User: The target is the MIP18 family-like domain-containing protein from Sphingomonadales.

Target sequence: MHDLEGLIRRELDTIKDPCSIASGVPLGLDEMGLIDRIDIVGAAVTVYLRLTSPFCHMIGFFHVEAARLLGAIDGIETVQVIADNGLDWTPSLISAKAQRLRSERILAMADGLSEPA

Starting minibinder: SNLWFFDEDPKDRYRFYRRNPRKIKRAYRRKYGPGISERALLAEMLRELEMFSEDELRKMGVSREELRELFREIVYN

The two are predicted to dock like this:
């Protein structure tokens, strides 16, 4: 049943990536393309993350937040977060909606305008 | 717990940086845009260096100065 994976993905997307490219648009883990896959085996969930850079320091933050959010879901007993080496992410993995918002901010900056908060 | 895909300790992070300079440079160019100048690229990488705590640097067995020099080598290699 894929409803549990969808719930997990939505919960993970509430974690906003503070290390994302300086777009001024807060993006969650799913919209930023950081989620490589989610494996569910019984009550154990493993989240595989694709980091935006090899120097990313946010793995501990992602793990703590993911454990908190997913541990509150009935039927999940363990949560593991595994991150890659930060060499595979590209901006093309950002969602189409988020790419549009990011492009609008870049154009606004080129015209000397700031996006409101 | 093991939060790194490499399944390695913090000292292996420093060795990974040293052994993969072109891969790291290429990944950063994808992140900040292919038109970024080498000077601007290094500035972004050095800004990320400031996010390493002294505790993290100690675990890696490297000084901040050593890591700064490595980043320079990565960009200008």
């Amino acid at each position: 049943m894929h409803d549990l994976e969808g719930l997990i993905r939505r919960e993970l997307d509430t974690i906003k990536d503070p290390c994302s490219i300086a777009s001024g648009v807060p993006l969650g883990l799913d919209e930023m393309g950081l989620i490589d896959r989610i494996d569910i085996v019984g009550a154990a969930v493993t989240v595989y993350l694709r980091l935006t850079s090899p120097f990313c320091h946010m793995i501990g933050f992602f793990h703590v937040e993911a454990a908190r959010l997913l541990g509150a879901i009935d039927g999940i007993e363990t949560v593991q977060v595994i991150a890659d080496n930060g060499l595979d992410w590209t901006p093309s993995l950002i969602s189409a909606k988020a790419q549009r918002l990011r492009s609008e901010r870049i154009l606004a900056m080129a015209d000397g305008l700031s996006e409101p908060a | 717990s093991n939060l790194w895909f490499f399944d390695e300790d913090p000292k292996d992070r420093y060795r990974f940086y040293r052994r993969n300079p072109r891969k790291i440079k290429r990944a950063y160019r994808r992140k900040y845009g292919p038109g970024i100048s080498e000077r601007a690229l290094l500035a972004e990488m050095l800004r990320e260096l400031e996010m390493f705590s002294e505790d993290e640097l100690r675990k890696m067995g490297v000084s901040r100065e050593e890591l700064r020099e490595l980043f320079r080598e990565i960009v200008y290699n």

All structures and outcomes here are computed predictions, untested by experiment.

In the first round, does Y28L make the binder less sticky toward the target?

Reply: No, it is predicted to be far stickier, and it becomes the baseline. In the binder's second helix, Y28 lies against target S53, P54 and F55. Leucine touches only F55 in a shifted pose, where binder K31 gains a hydrogen bond to target T52 and binder E48 reaches F55. The smaller side chain may let the helix settle better against this target loop.

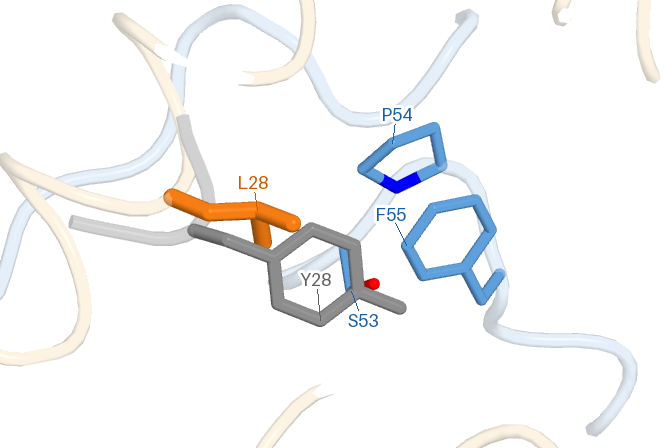
Y28L beside target S53, P54 and F55, with the old side chain gray, the new one orange and target residues blue. Here and below, any dashes link polar atoms that lie close in one sampled model; the text goes by what most predictions agree on, which may be fewer bonds.

User: Would moving to E48H+E56Y improve our hit?

Reply: No, the prediction is a setback. In helix 3, histidine still touches target S53 and F55 but lacks E48's hydrogen bond to S53. In helix 4, tyrosine stays against target H57 but lacks E56's bond to it. Either lost bond could matter, as could an accompanying shift in pose.

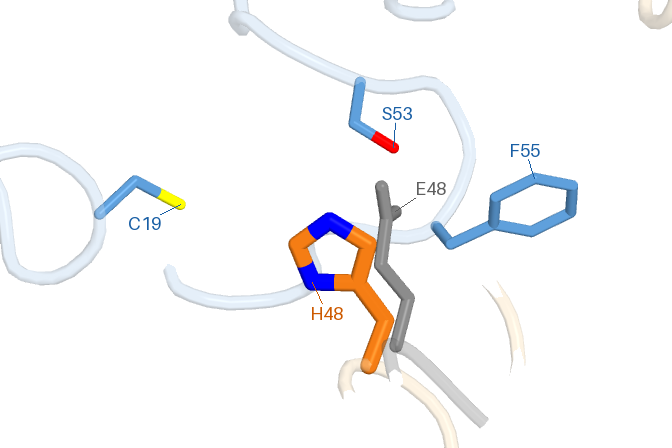
E48H with target C19, S53 and F55.

User: Describe how F5N+F71I binds compared with the baseline.

Reply: It is predicted to bind more tightly, so both swaps carry forward. F5, in the binder's N-terminal loop, only grazes target A83, and asparagine has no stable contact. In helix 5, isoleucine keeps F71's contact with target F55. Binder N2 and W4 gain backbone hydrogen bonds to target N85 and A83, respectively. That pairing may explain the gain, though neither swap can be credited alone.

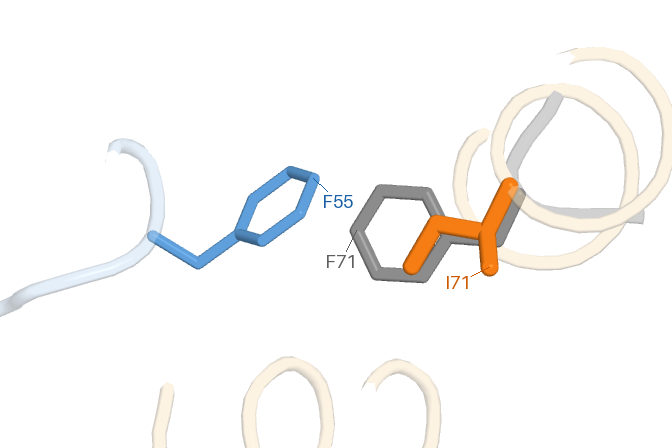
F71I with target F55.

User: Does R30E+F52V make this a weaker binder?

Reply: Yes, far weaker in the prediction. R30, in helix 2, hydrogen-bonds to the backbone of target L87 and touches T90; glutamate cannot donate that bond and finds no lasting partner. The binder's loop residue F52 spans target F55 and H57, while the shorter valine reaches only H57. Both losses plausibly contribute.

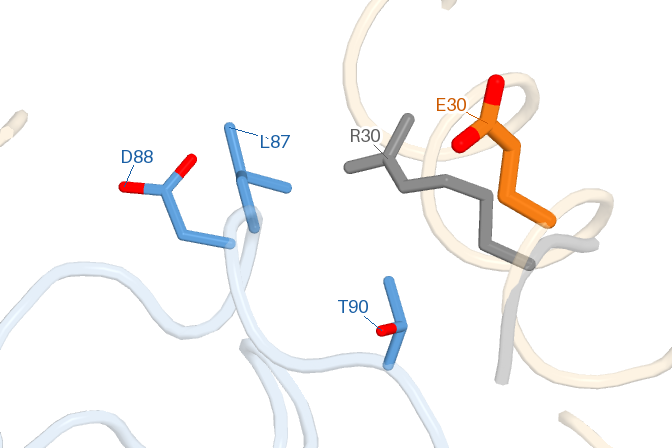
R30E with target L87, D88 and T90.

User: With I71Y, does the binder become less sticky?

Reply: Yes, it is expected to be much less sticky. Position 71 still meets target F55, but binder F52 loses that same residue, and binder F6 and L28 lose target I59 and S53, respectively. Tyrosine's larger, hydroxyl-bearing ring may disturb the nonpolar cluster around F55.

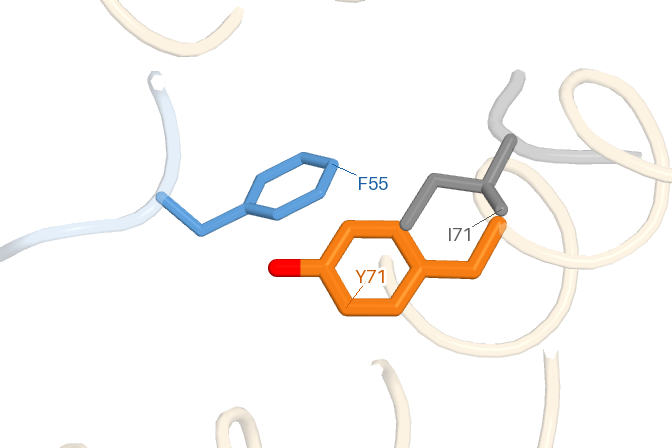
I71Y with target F55.

User: Would I24V be an improvement on the baseline?

Reply: No, it is a large predicted setback. I24, in helix 2, rests on target P54 and F55. Valine is just one carbon smaller, yet the variant cannot be placed reliably on the target. Its contacts are therefore unknown, but a close hydrophobic fit seems important here.

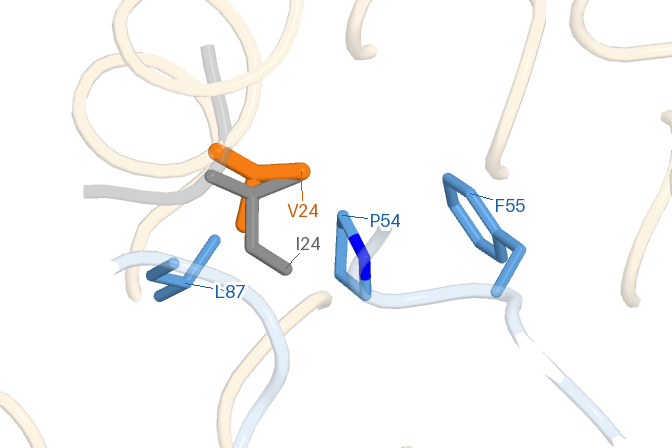
I24V with target P54, F55 and L87.

User: How does L3Y+F52Y bind relative to the baseline?

Reply: Its modelled binding is far weaker. Binder L3 touches target strand residues Y48 and I82; tyrosine keeps both, adds A83 and D84, and hydrogen-bonds to target D36. At binder position 52, tyrosine trades packing against target F55 for a bond to its backbone. Binder N2, F6 and L28 also lose contacts. The new polar bonds apparently fail to repay the lost packing.

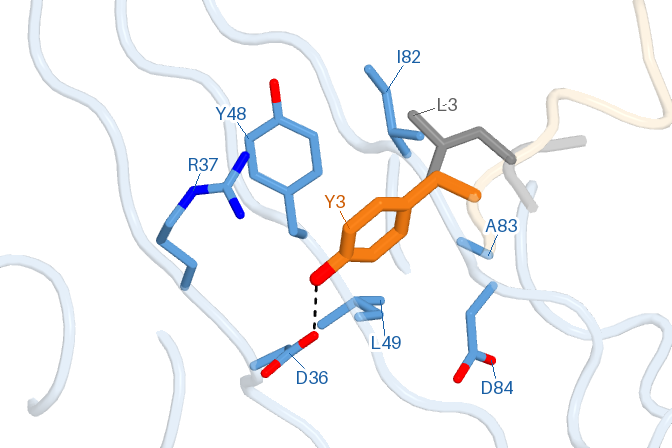
L3Y with target D36, R37, Y48, L49, I82, A83 and D84.

User: Does N2Y+K31I weaken binding?

Reply: Yes, predicted binding is much weaker, with no trustworthy pose. In the baseline, binder N2 pairs backbones with target N85, while K31 in helix 2 hydrogen-bonds to target T52 and lies against T52 and W89. Isoleucine has neither lysine's reach nor its amino group, which is a possible cause, but the tyrosine may contribute too.

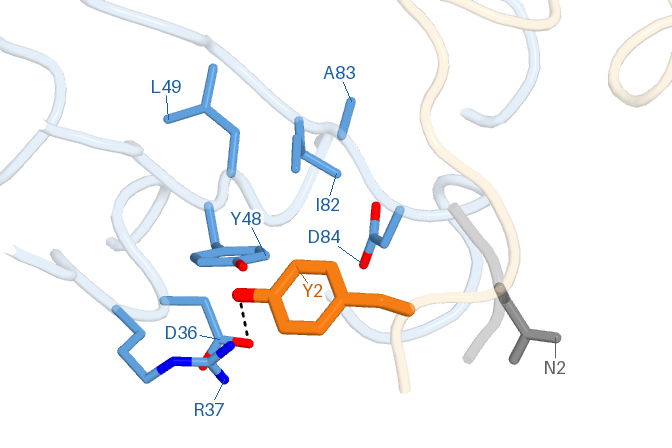
N2Y with target D36, R37, Y48, L49, I82, A83 and D84.

User: Is the binder less sticky with N2L+I24L?

Reply: Yes, far less, according to the prediction. No dependable pose shows what becomes of binder N2's bond to target N85 or binder I24's packing against target P54 and F55. Leucine matches isoleucine in size but branches differently. Together with I24V, this suggests shape matters at 24, although N2L clouds the comparison.

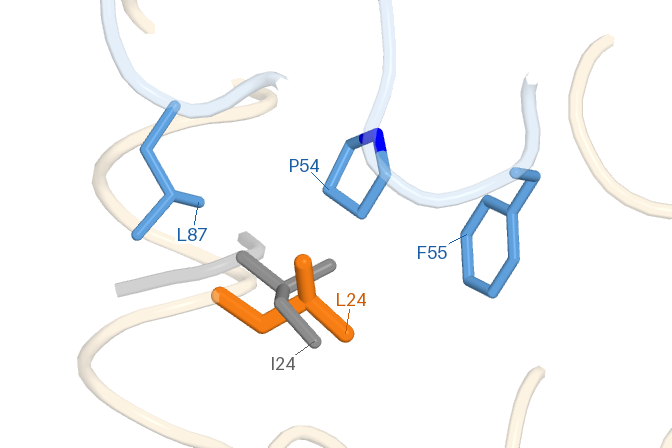
I24L laid onto the earlier design's pose, with target P54, F55 and L87.

User: Would adopting W4F+E38D improve our hit?

Reply: No, it is computed to be a step back. Binder W4 touches target P54 and N85 and pairs backbones with A83. Phenylalanine touches target D84 and N85, without the P54 contact or the bond. Position 38, in helix 3, has no stable target contact with either side chain, so the smaller ring at 4 is the likelier cause, though it is not tested alone.

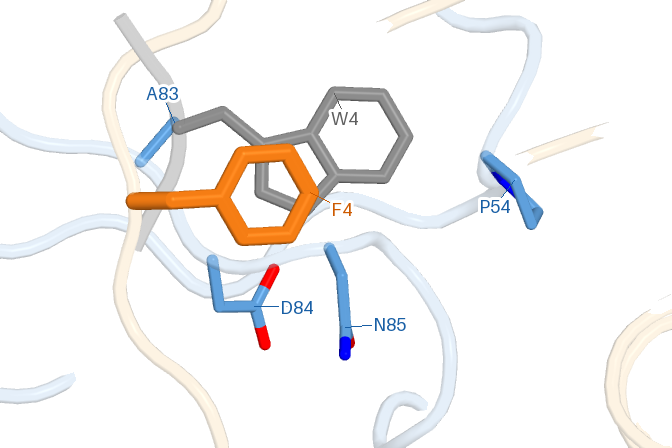
W4F with target P54, A83, D84 and N85.

User: Describe the binding of L3Y+L28F against the baseline's.

Reply: It is predicted to bind more weakly. This time tyrosine gives up L3's contacts with target Y48 and I82 without replacing them. Binder L28 reaches target S53, P54 and F55 in this baseline, as does phenylalanine, but neighboring binder I24 loses F55. A ring at 28 may crowd that patch, which would fit the first round, but the swaps' effects cannot be separated.

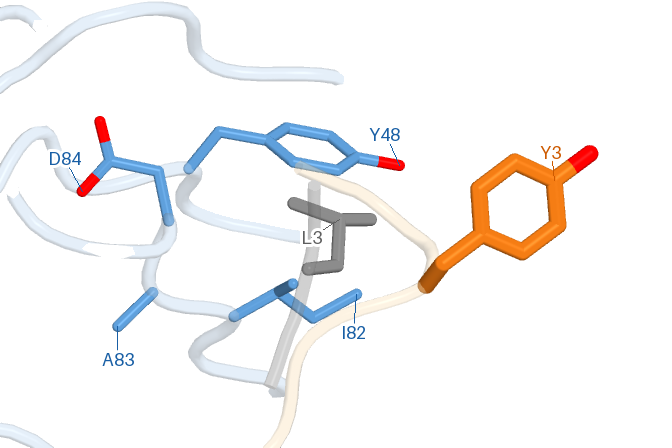
L3Y with target Y48, I82, A83 and D84.

User: Does L3A+M45D give a weaker binder?

Reply: Yes, a far weaker one is predicted. Alanine at 3 loses target Y48 and only brushes I82 and A83. In helix 3, aspartate remains against target F55, as M45 is, but puts a negative charge where a flexible nonpolar chain meets an aromatic ring. Shielding that charge from water is probably costly, and the trimmed leucine may add to the loss.

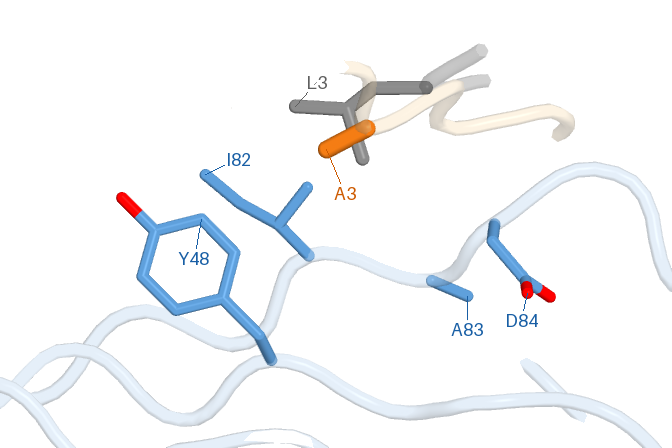
L3A with target Y48, I82, A83 and D84.

User: With N5R+F6S, does the binder lose stickiness?

Reply: No, it is modelled as stickier and becomes the baseline. Where N5 has no stable partner, arginine lies against target I82. Serine keeps F6's contact with target I59 and hydrogen-bonds to the backbone of target A83 through both its backbone and its side chain. Binder W4 takes over from N2 in pairing with target N85, and binder D7 reaches I82. Together the swaps seem to seat this loop better along the target strand.

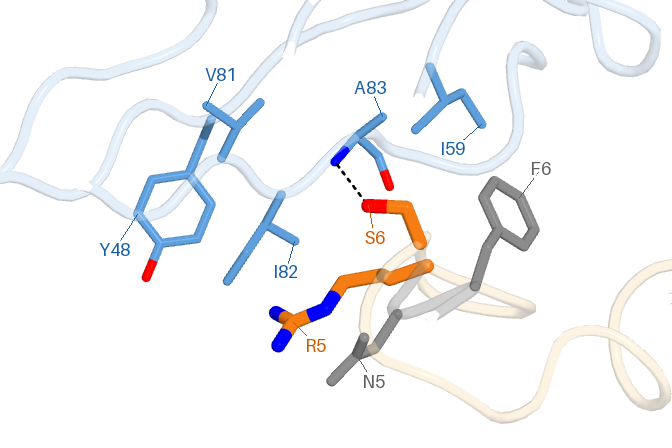
N5R+F6S with target Y48, I59, V81, I82 and A83, the old binder laid onto the new pose.

User: Would replacing the baseline with R13Y+F16H be an improvement?

Reply: No, a major setback is predicted, and the variant has no reliable placement. In helix 1, R13 hydrogen-bonds to the backbones of target P54 and C56, while F16 covers target N85 and L87. Tyrosine is unlikely to reproduce arginine's spread of donors, and histidine is a more polar partner for L87. Either could be responsible.

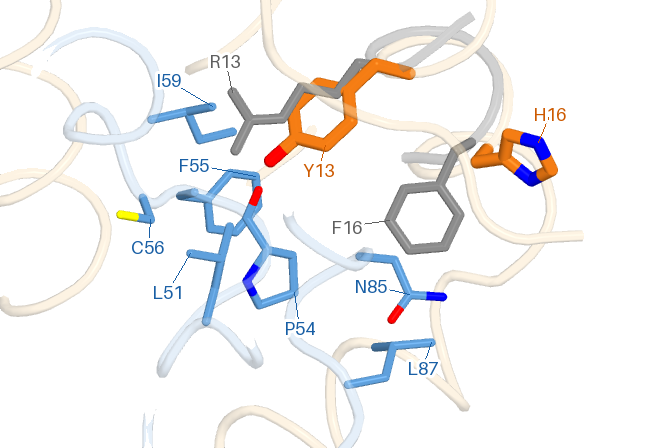
R13Y+F16H laid onto the earlier design's pose, with target L51, P54, F55, C56, I59, N85 and L87.

User: How does E48L compare with the baseline in binding?

Reply: It is expected to bind far more weakly, and no credible pose emerges. Binder E48 hydrogen-bonds to target S53, which leucine's side chain cannot do. The earlier variant carrying E48H also loses this bond and falls behind, so glutamate's acceptor group appears valuable here.

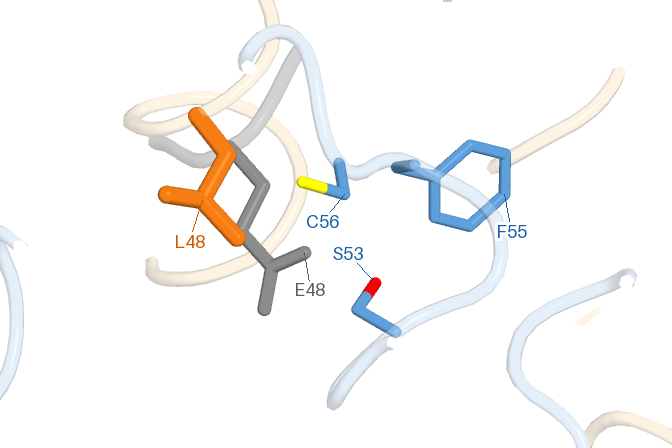
E48L laid onto the earlier design's pose, with target S53, F55 and C56.

User: Does S6E make the binder weaker?

Reply: Yes, much weaker by prediction. Glutamate loses serine's bonds to target A83 and its contact with I59, touching target H63 instead. The pose moves, with binder W4 losing its bond to target N85 and binder D7 leaving target I82. Since serine also replaces bulky phenylalanine in a favorable round, a small hydrogen-bonding side chain seems best suited to approaching the strand.

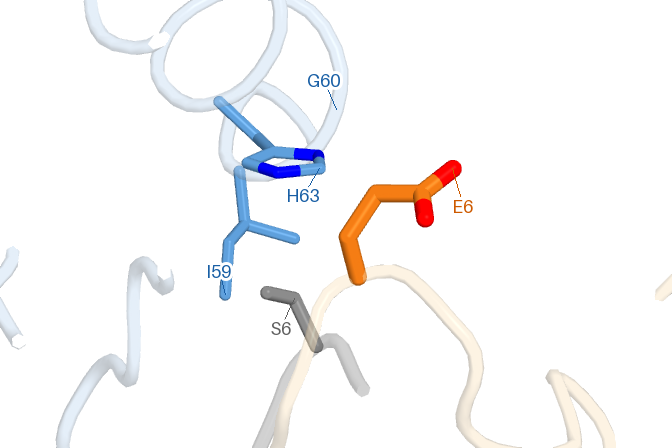
S6E with target I59, G60 and H63, the old binder laid onto the new pose.

User: Does F52L+I71L leave the binder less sticky?

Reply: Yes, its computed stickiness drops sharply. Binder F52 spans target F55, C56 and H57, whereas leucine retains only H57. At 71, leucine touches target F55 just as isoleucine does. The contacts point toward 52, where valine and tyrosine also lose packing against F55, but altered branching at 71 could matter too.

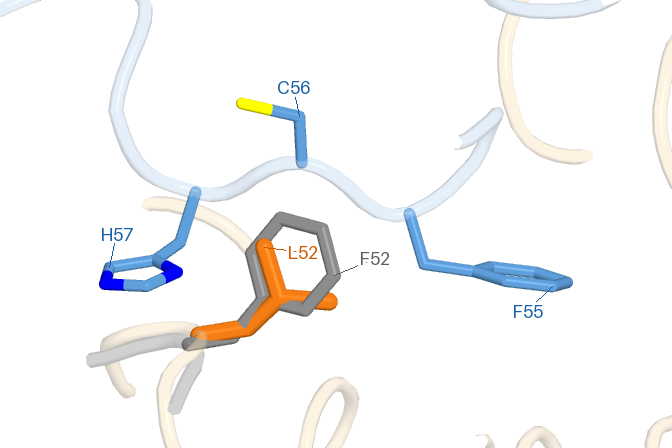
F52L with target F55, C56 and H57.

User: Would switching to L3I+E56A improve our hit?

Reply: No, it is a predicted setback. Binder L3 now only skims target N85 and L87, and isoleucine settles on target I82 instead. Alanine at 56 meets target H57, which E56 hardly reaches. These local contacts do not explain the decline. A rearranged binder loop might: W4 and S6 both lose target I59, and W4's backbone bond moves from target N85 to A83.

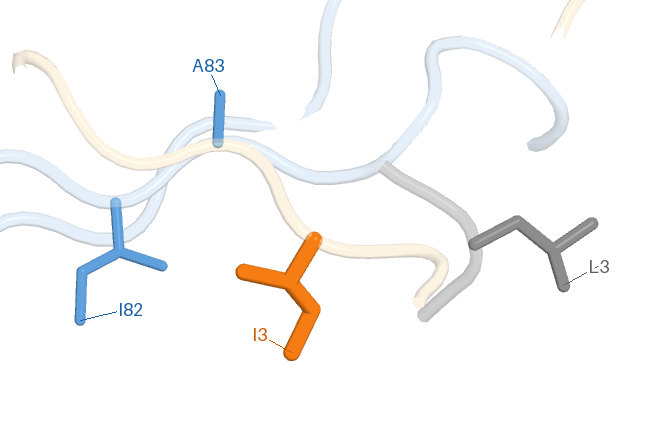
L3I with target I82 and A83, the old binder laid onto the new pose.

User: Describe how Y17I+E56S binds compared with the baseline.

Reply: It is modelled to bind far more weakly. In helix 1, isoleucine preserves Y17's packing against target P54 and F55 but lacks the hydroxyl that bonds to P54's backbone. Serine at 56 touches target H57. The binder also shifts, loosening W4 from target I59 and N85, and R5 from target I82. The missing hydroxyl is a plausible cause, though E56S cannot be excluded.

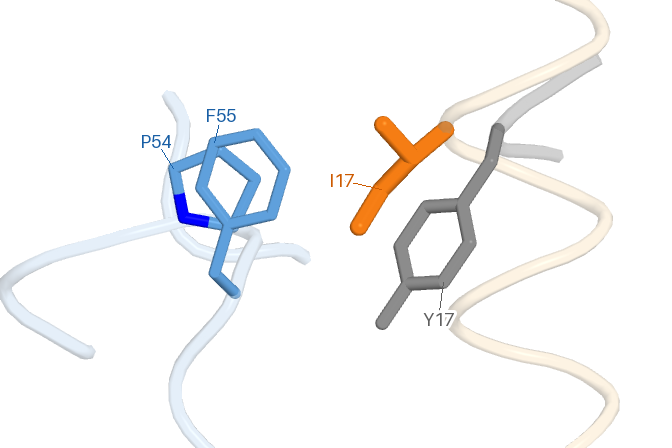
Y17I with target P54 and F55.

User: Which design ranks highest overall, and what does this target want from a binder?

Reply: The top design carries F5R+F6S+Y28L+F71I, with position 5 passing through asparagine. It is predicted to bind far better than the start, and its interface is modelled with confidence.

Final sequence: SNLWRSDEDPKDRYRFYRRNPRKIKRALRRKYGPGISERALLAEMLRELEMFSEDELRKMGVSREELRELIREIVYN

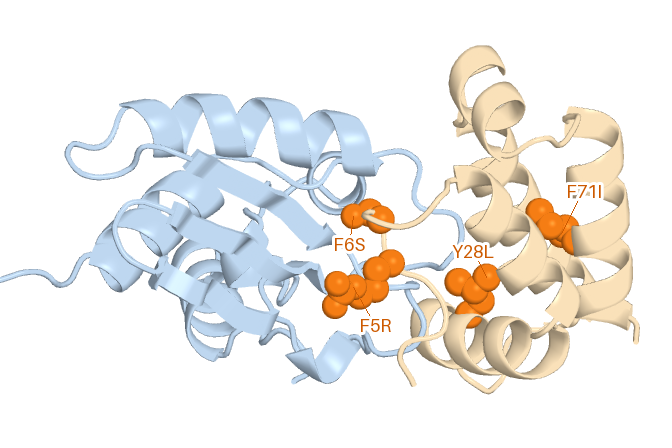
The final complex, with the target pale blue, the binder pale orange and side chains that differ from the start as orange spheres.

The predictions favor a closely fitted nonpolar surface around target P54 and F55, built from binder I24, L28, M45, F52 and I71. Leucine is preferred to tyrosine at 28, isoleucine to valine at 24, and isoleucine to tyrosine at 71. Alongside that cluster, binder F16, K23 and A27 cover target L87, and binder M51 and F52 meet target H57.

They also favor keeping the surrounding hydrogen bonds. Binder R13 and Y17 supply donors to the target backbone around P54, and binder R30 does so at target L87, while binder K31 and E48 pair with target T52 and S53, respectively. In the binder's N-terminal loop, the preferred arrangement has a small serine at 6 bonded to target A83, W4 pairing backbones with target N85, and R5 and D7 against target I82.

The clearest things to avoid, from single swaps, are tyrosine at binder 28 or 71, valine at 24, leucine at 48 and glutamate at 6. Paired swaps argue more tentatively against aspartate at 45, replacing F52 or W4, and giving up the donors at 13, 17, 30 and 31. Even conservative swaps can lower predicted binding greatly, so each position needs the fitting shape as well as suitable chemistry.